Client: The target is an ArnR1-like winged helix-turn-helix domain-containing protein.

Target sequence: MRLTEEELKFLEILSDGKKKTYVHIVKGFGLPLTPMAPTLTNRIAKRLIKLGLVKKAGILRDGFVITKKGLQVLRDREF

Starting minibinder: MKIIEKGNTIIFSEKDPETGVLVIIRKPEDKPYIDIRVYVEDEKGKRTLIYRARLPKRFFDDEDIKGVVSLLLELADEKLNQ

Predicted starting complex, target first:
Amino acid sequence: MRLTEEELKFLEILSDGKKKTYVHIVKGFGLPLTPMAPTLTNRIAKRLIKLGLVKKAGILRDGFVITKKGLQVLRDREF
Amino acid sequence: MKIIEKGNTIIFSEKDPETGVLVIIRKPEDKPYIDIRVYVEDEKGKRTLIYRARLPKRFFDDEDIKGVVSLLLELADEKLNQ
């Protein structure tokens, strides 16, 4: 499975298995907290969600959580 | 979710009962932008504007708007807890 560096970093930010909000993920990428940051976050997340590695979580304070499949991808790619 | 139509289409209106934070999203048919406003509303209905964003419709789909709302709500939470 070929993931981009951004997709791998997205998974690493989620790697503790806890839900992370847009603010947390944006800060993890070192991006400014502007309205464009959630769009960039969604762009990176799109394929990860399609592949079943990440899922959306929350209602108003929306965010993301890594799946078991996503954790296995990280484990396999560590070396 | 409440819909109020007065030349603008409001696509989302939600109040957090714990914090009094109110999010209103307007999508005027005749404008190229989406307007998002975050207020704090007191018990008497008085609204204080905390954040506002105007987003070009062509660059922000529904998931992007949800992300902006989530970002603004977290920033509002931080501001109110300081």

Consultant: Every structure and binding outcome here is a computational prediction, not a measurement.

Client: Would you expect L55F, E63Y and L75F together to improve, impair or maintain binding?

Consultant: They likely impair it severely, and no reliable complex emerges. Binder E63 loses the carboxylate that forms a salt bridge with target K56, while L55 and L75, which only graze the target, become bulkier. Any of the three could be responsible.

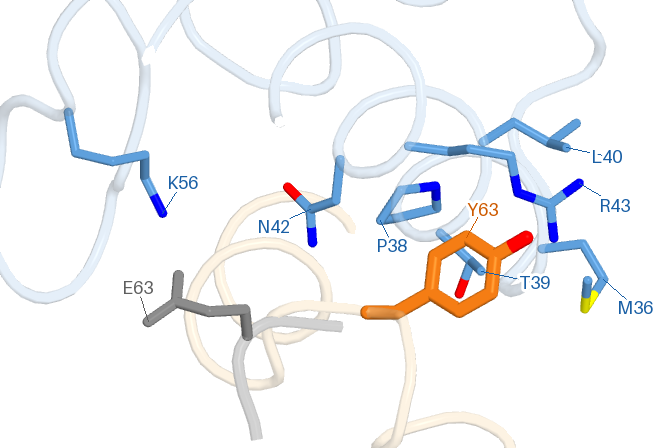
E63Y laid onto the starting pose near target N42 and K56, with the old side chain gray, the new one orange and target residues blue. In every panel, a dashed line is a polar contact in that particular model; the text goes by what most predictions agree on, which may be fewer bonds.

Client: Is E74M bad news for binding?

Consultant: Yes, predicted binding suffers badly, with no dependable pose. E74, on the binder's helix, hydrogen-bonds to target T21 and lies against T21 and V23. Methionine offers similar length but no carboxylate, suggesting that the polar tip matters.

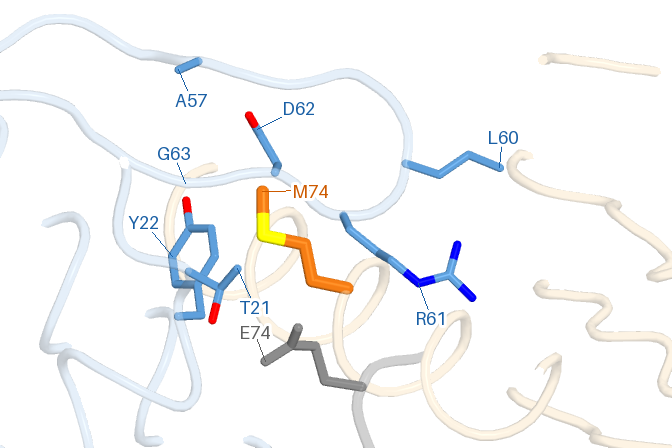
E74M laid onto the starting pose near target T21, Y22 and R61.

Client: Hypothetically, would K31E, L71F and L72F make the binder worse or better?

Consultant: Better, by prediction, so this variant becomes the current lead. Binder L71 touches target V23, L33 and P38, and phenylalanine adds Y22, T34 and A37. Binder F72 newly reaches target P35, while loop position 31 stays uninvolved. Fuller coverage of this largely hydrophobic patch plausibly outweighs binder E63 losing its bonds to target N42 and K56, though no mutation is isolated.

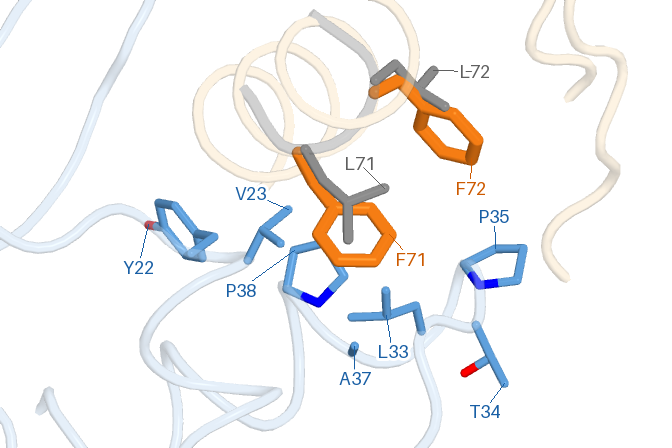
L71F and L72F beside target Y22, V23, L33, P35 and P38.

Client: How do R54Q and V69P alter recognition of the target?

Consultant: Predicted recognition worsens, so neither is kept. Binder R54 only brushes target P35, and neither new residue makes steady contact. Proline may distort the binder's helix, which would fit the reshuffled bonds nearby: binder D64 trades a hydrogen bond to target N42 for a salt bridge with R43.

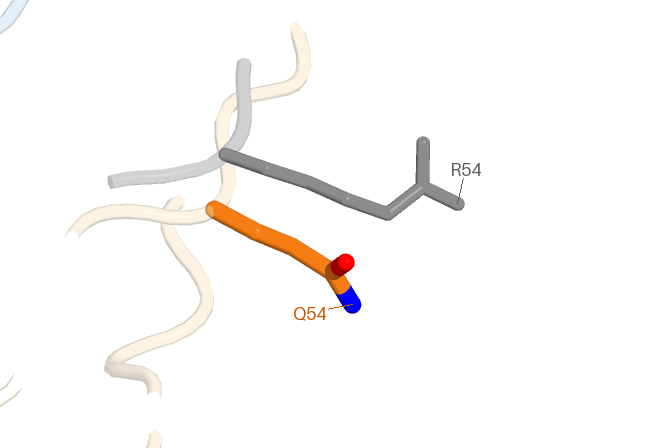
R54Q, with no target residue close enough to draw.

Client: I'm tempted to drop V40I. Would I miss a better binder?

Consultant: No, it is predicted to bind about the same, and the current lead stands. Neither side chain at this binder strand position engages the target, and binder D16 losing contact with target L60 appears to matter little.

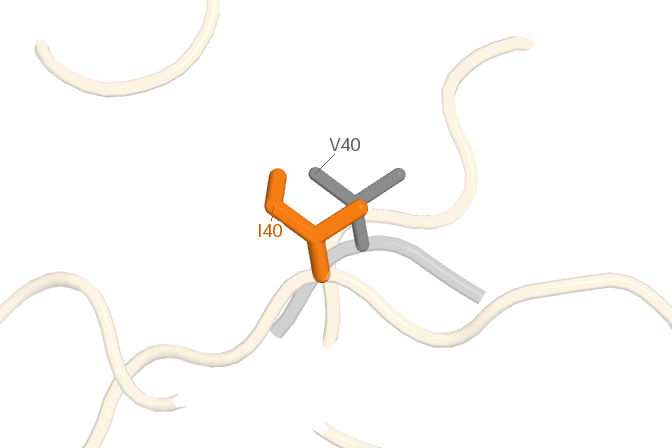
V40I, with no target residue within drawing range.

Client: Does binding survive T19E, S70Y and F71I intact?

Consultant: No, predicted binding weakens drastically, leaving no credible pose. Binder S70 hydrogen-bonds to the backbone of target D62, where tyrosine may be too large, and isoleucine removes the broad ring of binder F71. Binder T19 only skims target R61. The three effects cannot be separated.

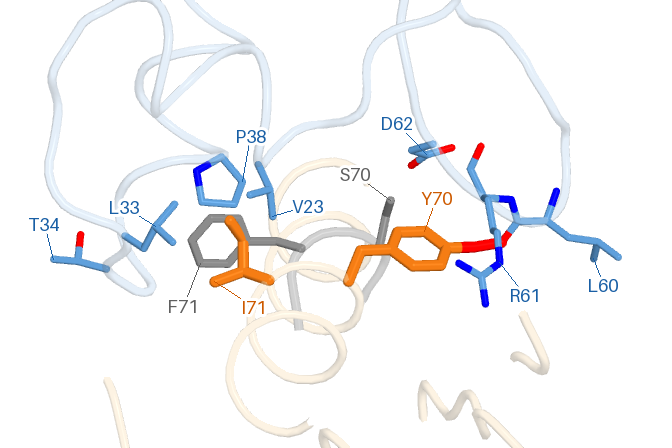
F71I and S70Y near target V23, L33, P38, R61 and D62.

Client: What is your estimate for E14W, R54V and G67L?

Consultant: They likely impair binding greatly, and the model finds no convincing complex. Binder E14 rests against target L60, R54 grazes target P35, and G67 sits just by target Y22 and P38. Leucine could crowd a gap that glycine leaves open, although the bulky tryptophan is also suspect.

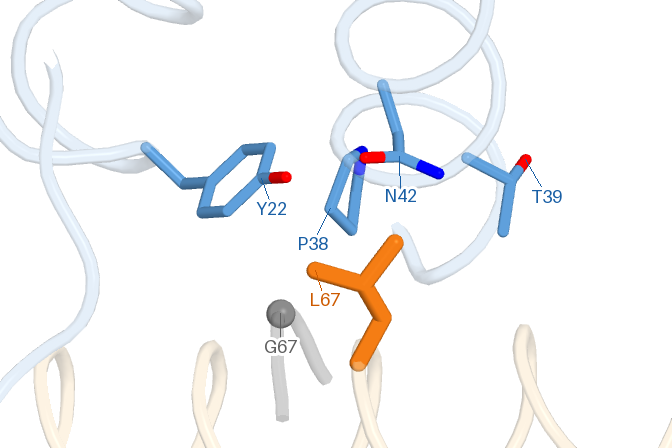
G67L beside target Y22, P38, T39 and N42.

Client: Frankly, are E78I and K79Y bad news?

Consultant: No, predicted binding rises, and both join the current lead. Binder E78 gives up a salt bridge with target K27, and neither new helix residue steadily touches the target. Binder E74 does gain a hydrogen bond to the backbone of target V23, so the benefit may be indirect.

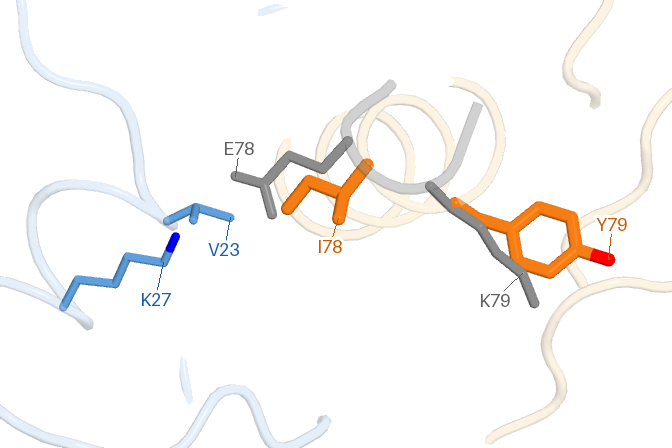
E78I and K79Y near target V23 and K27.

Client: Would A53S, S70P and E74M make binding worse or better?

Consultant: Far worse in the prediction, with no trustworthy pose. E74M again removes the hydrogen bond to target T21, and on its own it is already very damaging in the starting design. Proline at binder 70 may also disturb the helix beside target D62, while serine makes binder A53's contact with target P35 more polar.

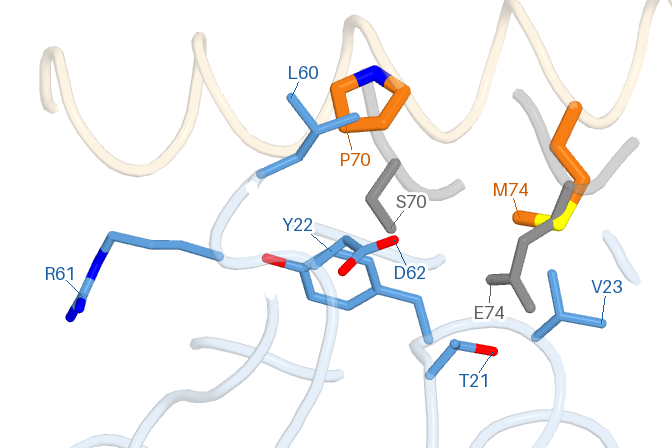
S70P and E74M near target T21, V23, R61 and D62.

Client: What does F59D do to recognition?

Consultant: Predicted recognition improves, making this the current lead. Aspartate keeps this binder loop position against target M36, and its backbone now hydrogen-bonds to target T39. Neighbouring binder F60 gains contacts with target P35 and M36, while binder A53 and L55 lose theirs with that pair. I infer that the loop seats better with aspartate.

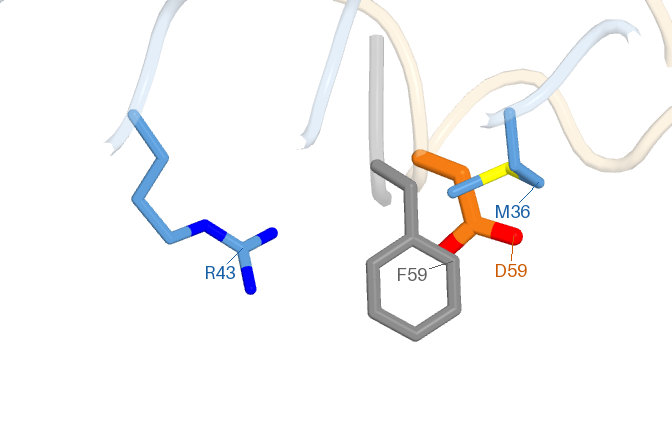
F59D near target M36 and R43.

Client: If I leave out E74L, do I miss a better binder?

Consultant: No, drop it. Predicted binding declines sharply, and no reliable pose remains. Binder E74 lies against target T21, V23 and R61. Leucine might suit the valine but, like methionine, cannot replace the hydrogen bond to T21.

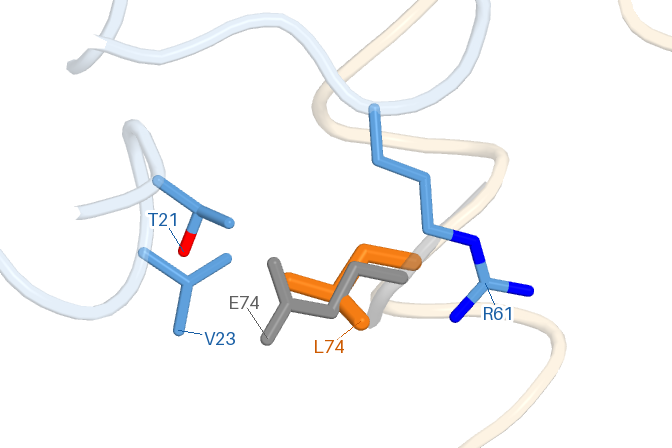
E74L beside target T21, V23 and R61.

Client: Does binding come through V68L intact?

Consultant: Yes, it is predicted to stay about level, so the current lead keeps valine. Binder V68 touches target P38, and leucine also reaches P35. This helix position seems to accept either, with no evident reward for the extra contact.

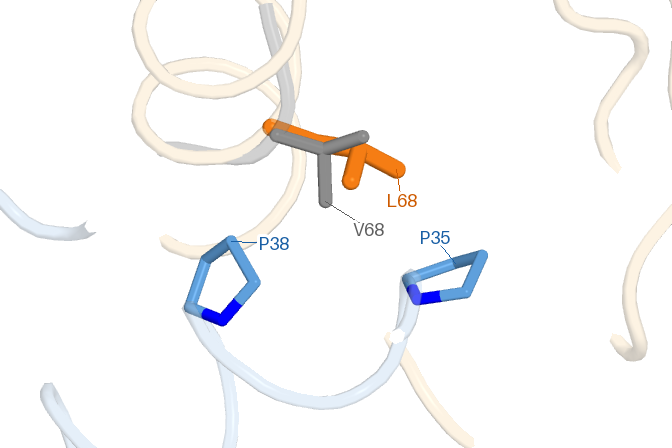
V68L beside target P35 and P38.

Client: Should E14L, K15L and T19I improve, impair or maintain binding?

Consultant: They likely impair it greatly. Binder E14 leans on target L60, while K15 and T19 graze target L60 and R61, respectively. None of the hydrophobic replacements holds a steady contact. Binder D59 and F60 also lose contacts with target T39, P35 and M36, hinting that the whole binder shifts.

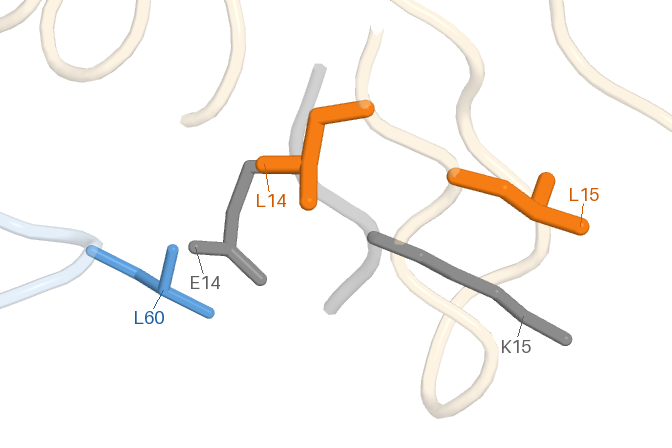
E14L and K15L near target L60.

Client: Do D16M and S70H spell trouble?

Consultant: Yes, predicted binding suffers heavily. Binder D16 forms a salt bridge with target R61, which methionine hardly touches. Histidine at binder 70 keeps the hydrogen bond to target L60's backbone but loses the one to D62. Both polar losses probably contribute, in unknown shares.

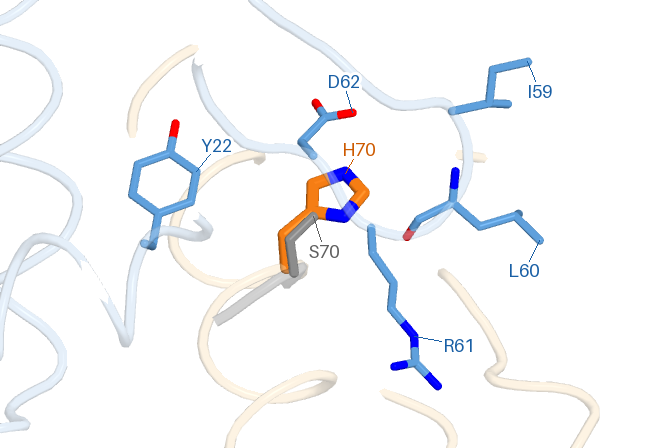
S70H beside target L60, R61 and D62.

Client: Suppose we make D59T. Worse or better?

Consultant: Worse, as modelled. Threonine still touches target M36, but the backbone hydrogen bond to target T39 disappears, as does binder F60's contact with target P35. Phenylalanine lacks that bond too, so aspartate may favor a loop shape that neither supports.

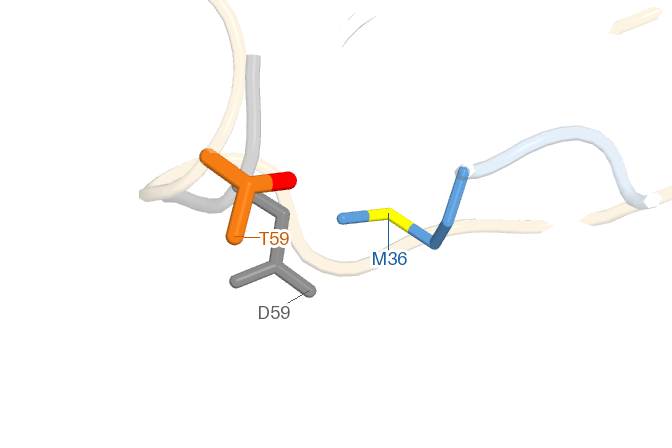
D59T beside target M36.

Client: How does pairing V68L with F71L affect recognition?

Consultant: Predicted recognition worsens. Leucine at binder 71 retains target Y22 and P38 but loses V23, L33, T34 and A37, while binder 68 moves from target P38 to P35. Since V68L alone is about neutral, losing the aromatic ring is the likelier cause.

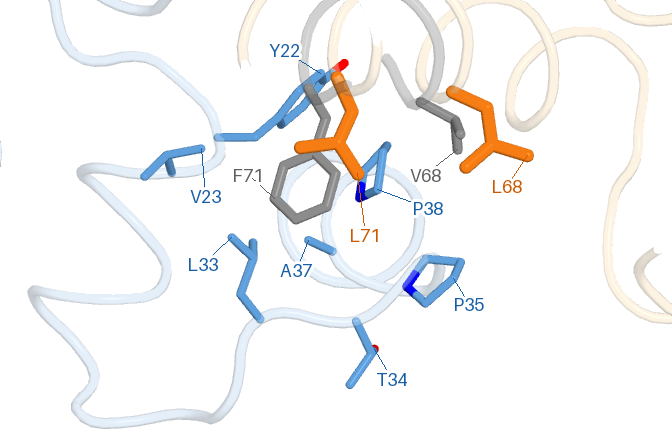
F71L and V68L near target Y22, V23, L33, P35 and P38.

Client: Would skipping F71L with E74D cost me a better binder?

Consultant: No, predicted binding declines. Binder L71 now touches only target P38. The shorter D74 forms a salt bridge with target R61 but loses the hydrogen bond to T21 and the contact with V23. The complex holds, unlike with methionine or leucine, so an acid may partly suffice, though F71L obscures its separate effect.

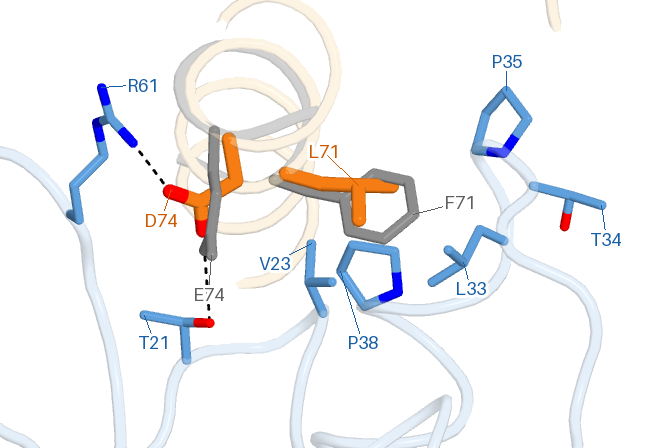
F71L and E74D near target T21, V23, P38 and R61.

Client: Which design is best overall?

Consultant: The one carrying K31E, F59D, L71F, L72F, E78I and K79Y. It is predicted to bind far better than the starting design, with a confidently modelled interface.

Final sequence: MKIIEKGNTIIFSEKDPETGVLVIIRKPEDEPYIDIRVYVEDEKGKRTLIYRARLPKRDFDDEDIKGVVSFFLELADIYLNQ

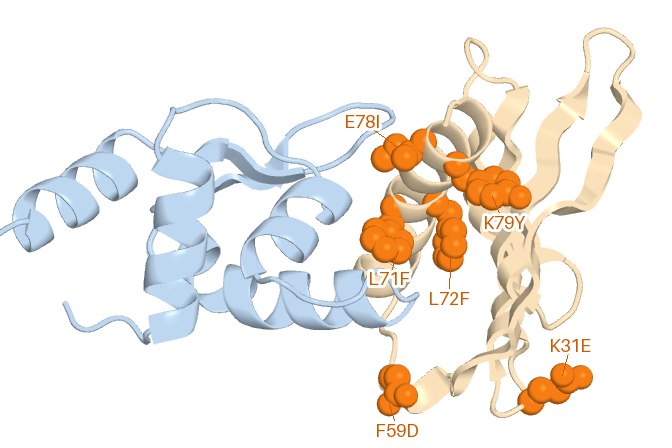
The final complex, with the target pale blue, the binder pale orange and side chains that differ from the start as orange spheres.

Client: So what does this target want from a binder?

Consultant: The predictions favor a hydrophobic centre with well-placed polar groups around it. Phenylalanine at binder 71 covers the target patch around Y22, V23, L33 and P38, supported by binder F60 and F72 on target P35 and by valine or leucine at 68.

The clearest polar preferences are glutamate at binder 74, bonding to target T21, and aspartate at 59, whose backbone bonds to target T39. The best model also places binder D16 and D77 against target R61, E63 against K56, D64 against N42, and a small S70 against L60 and D62, though none of these is tested alone.

The predictions argue against hydrophobic residues at binder 74 and smaller side chains at 71. More tentatively, since those mutations come in groups, avoid bulk at 67 and 70, proline at 69 or 70, and hydrophobic replacements along the binder strand that faces target L60 and R61.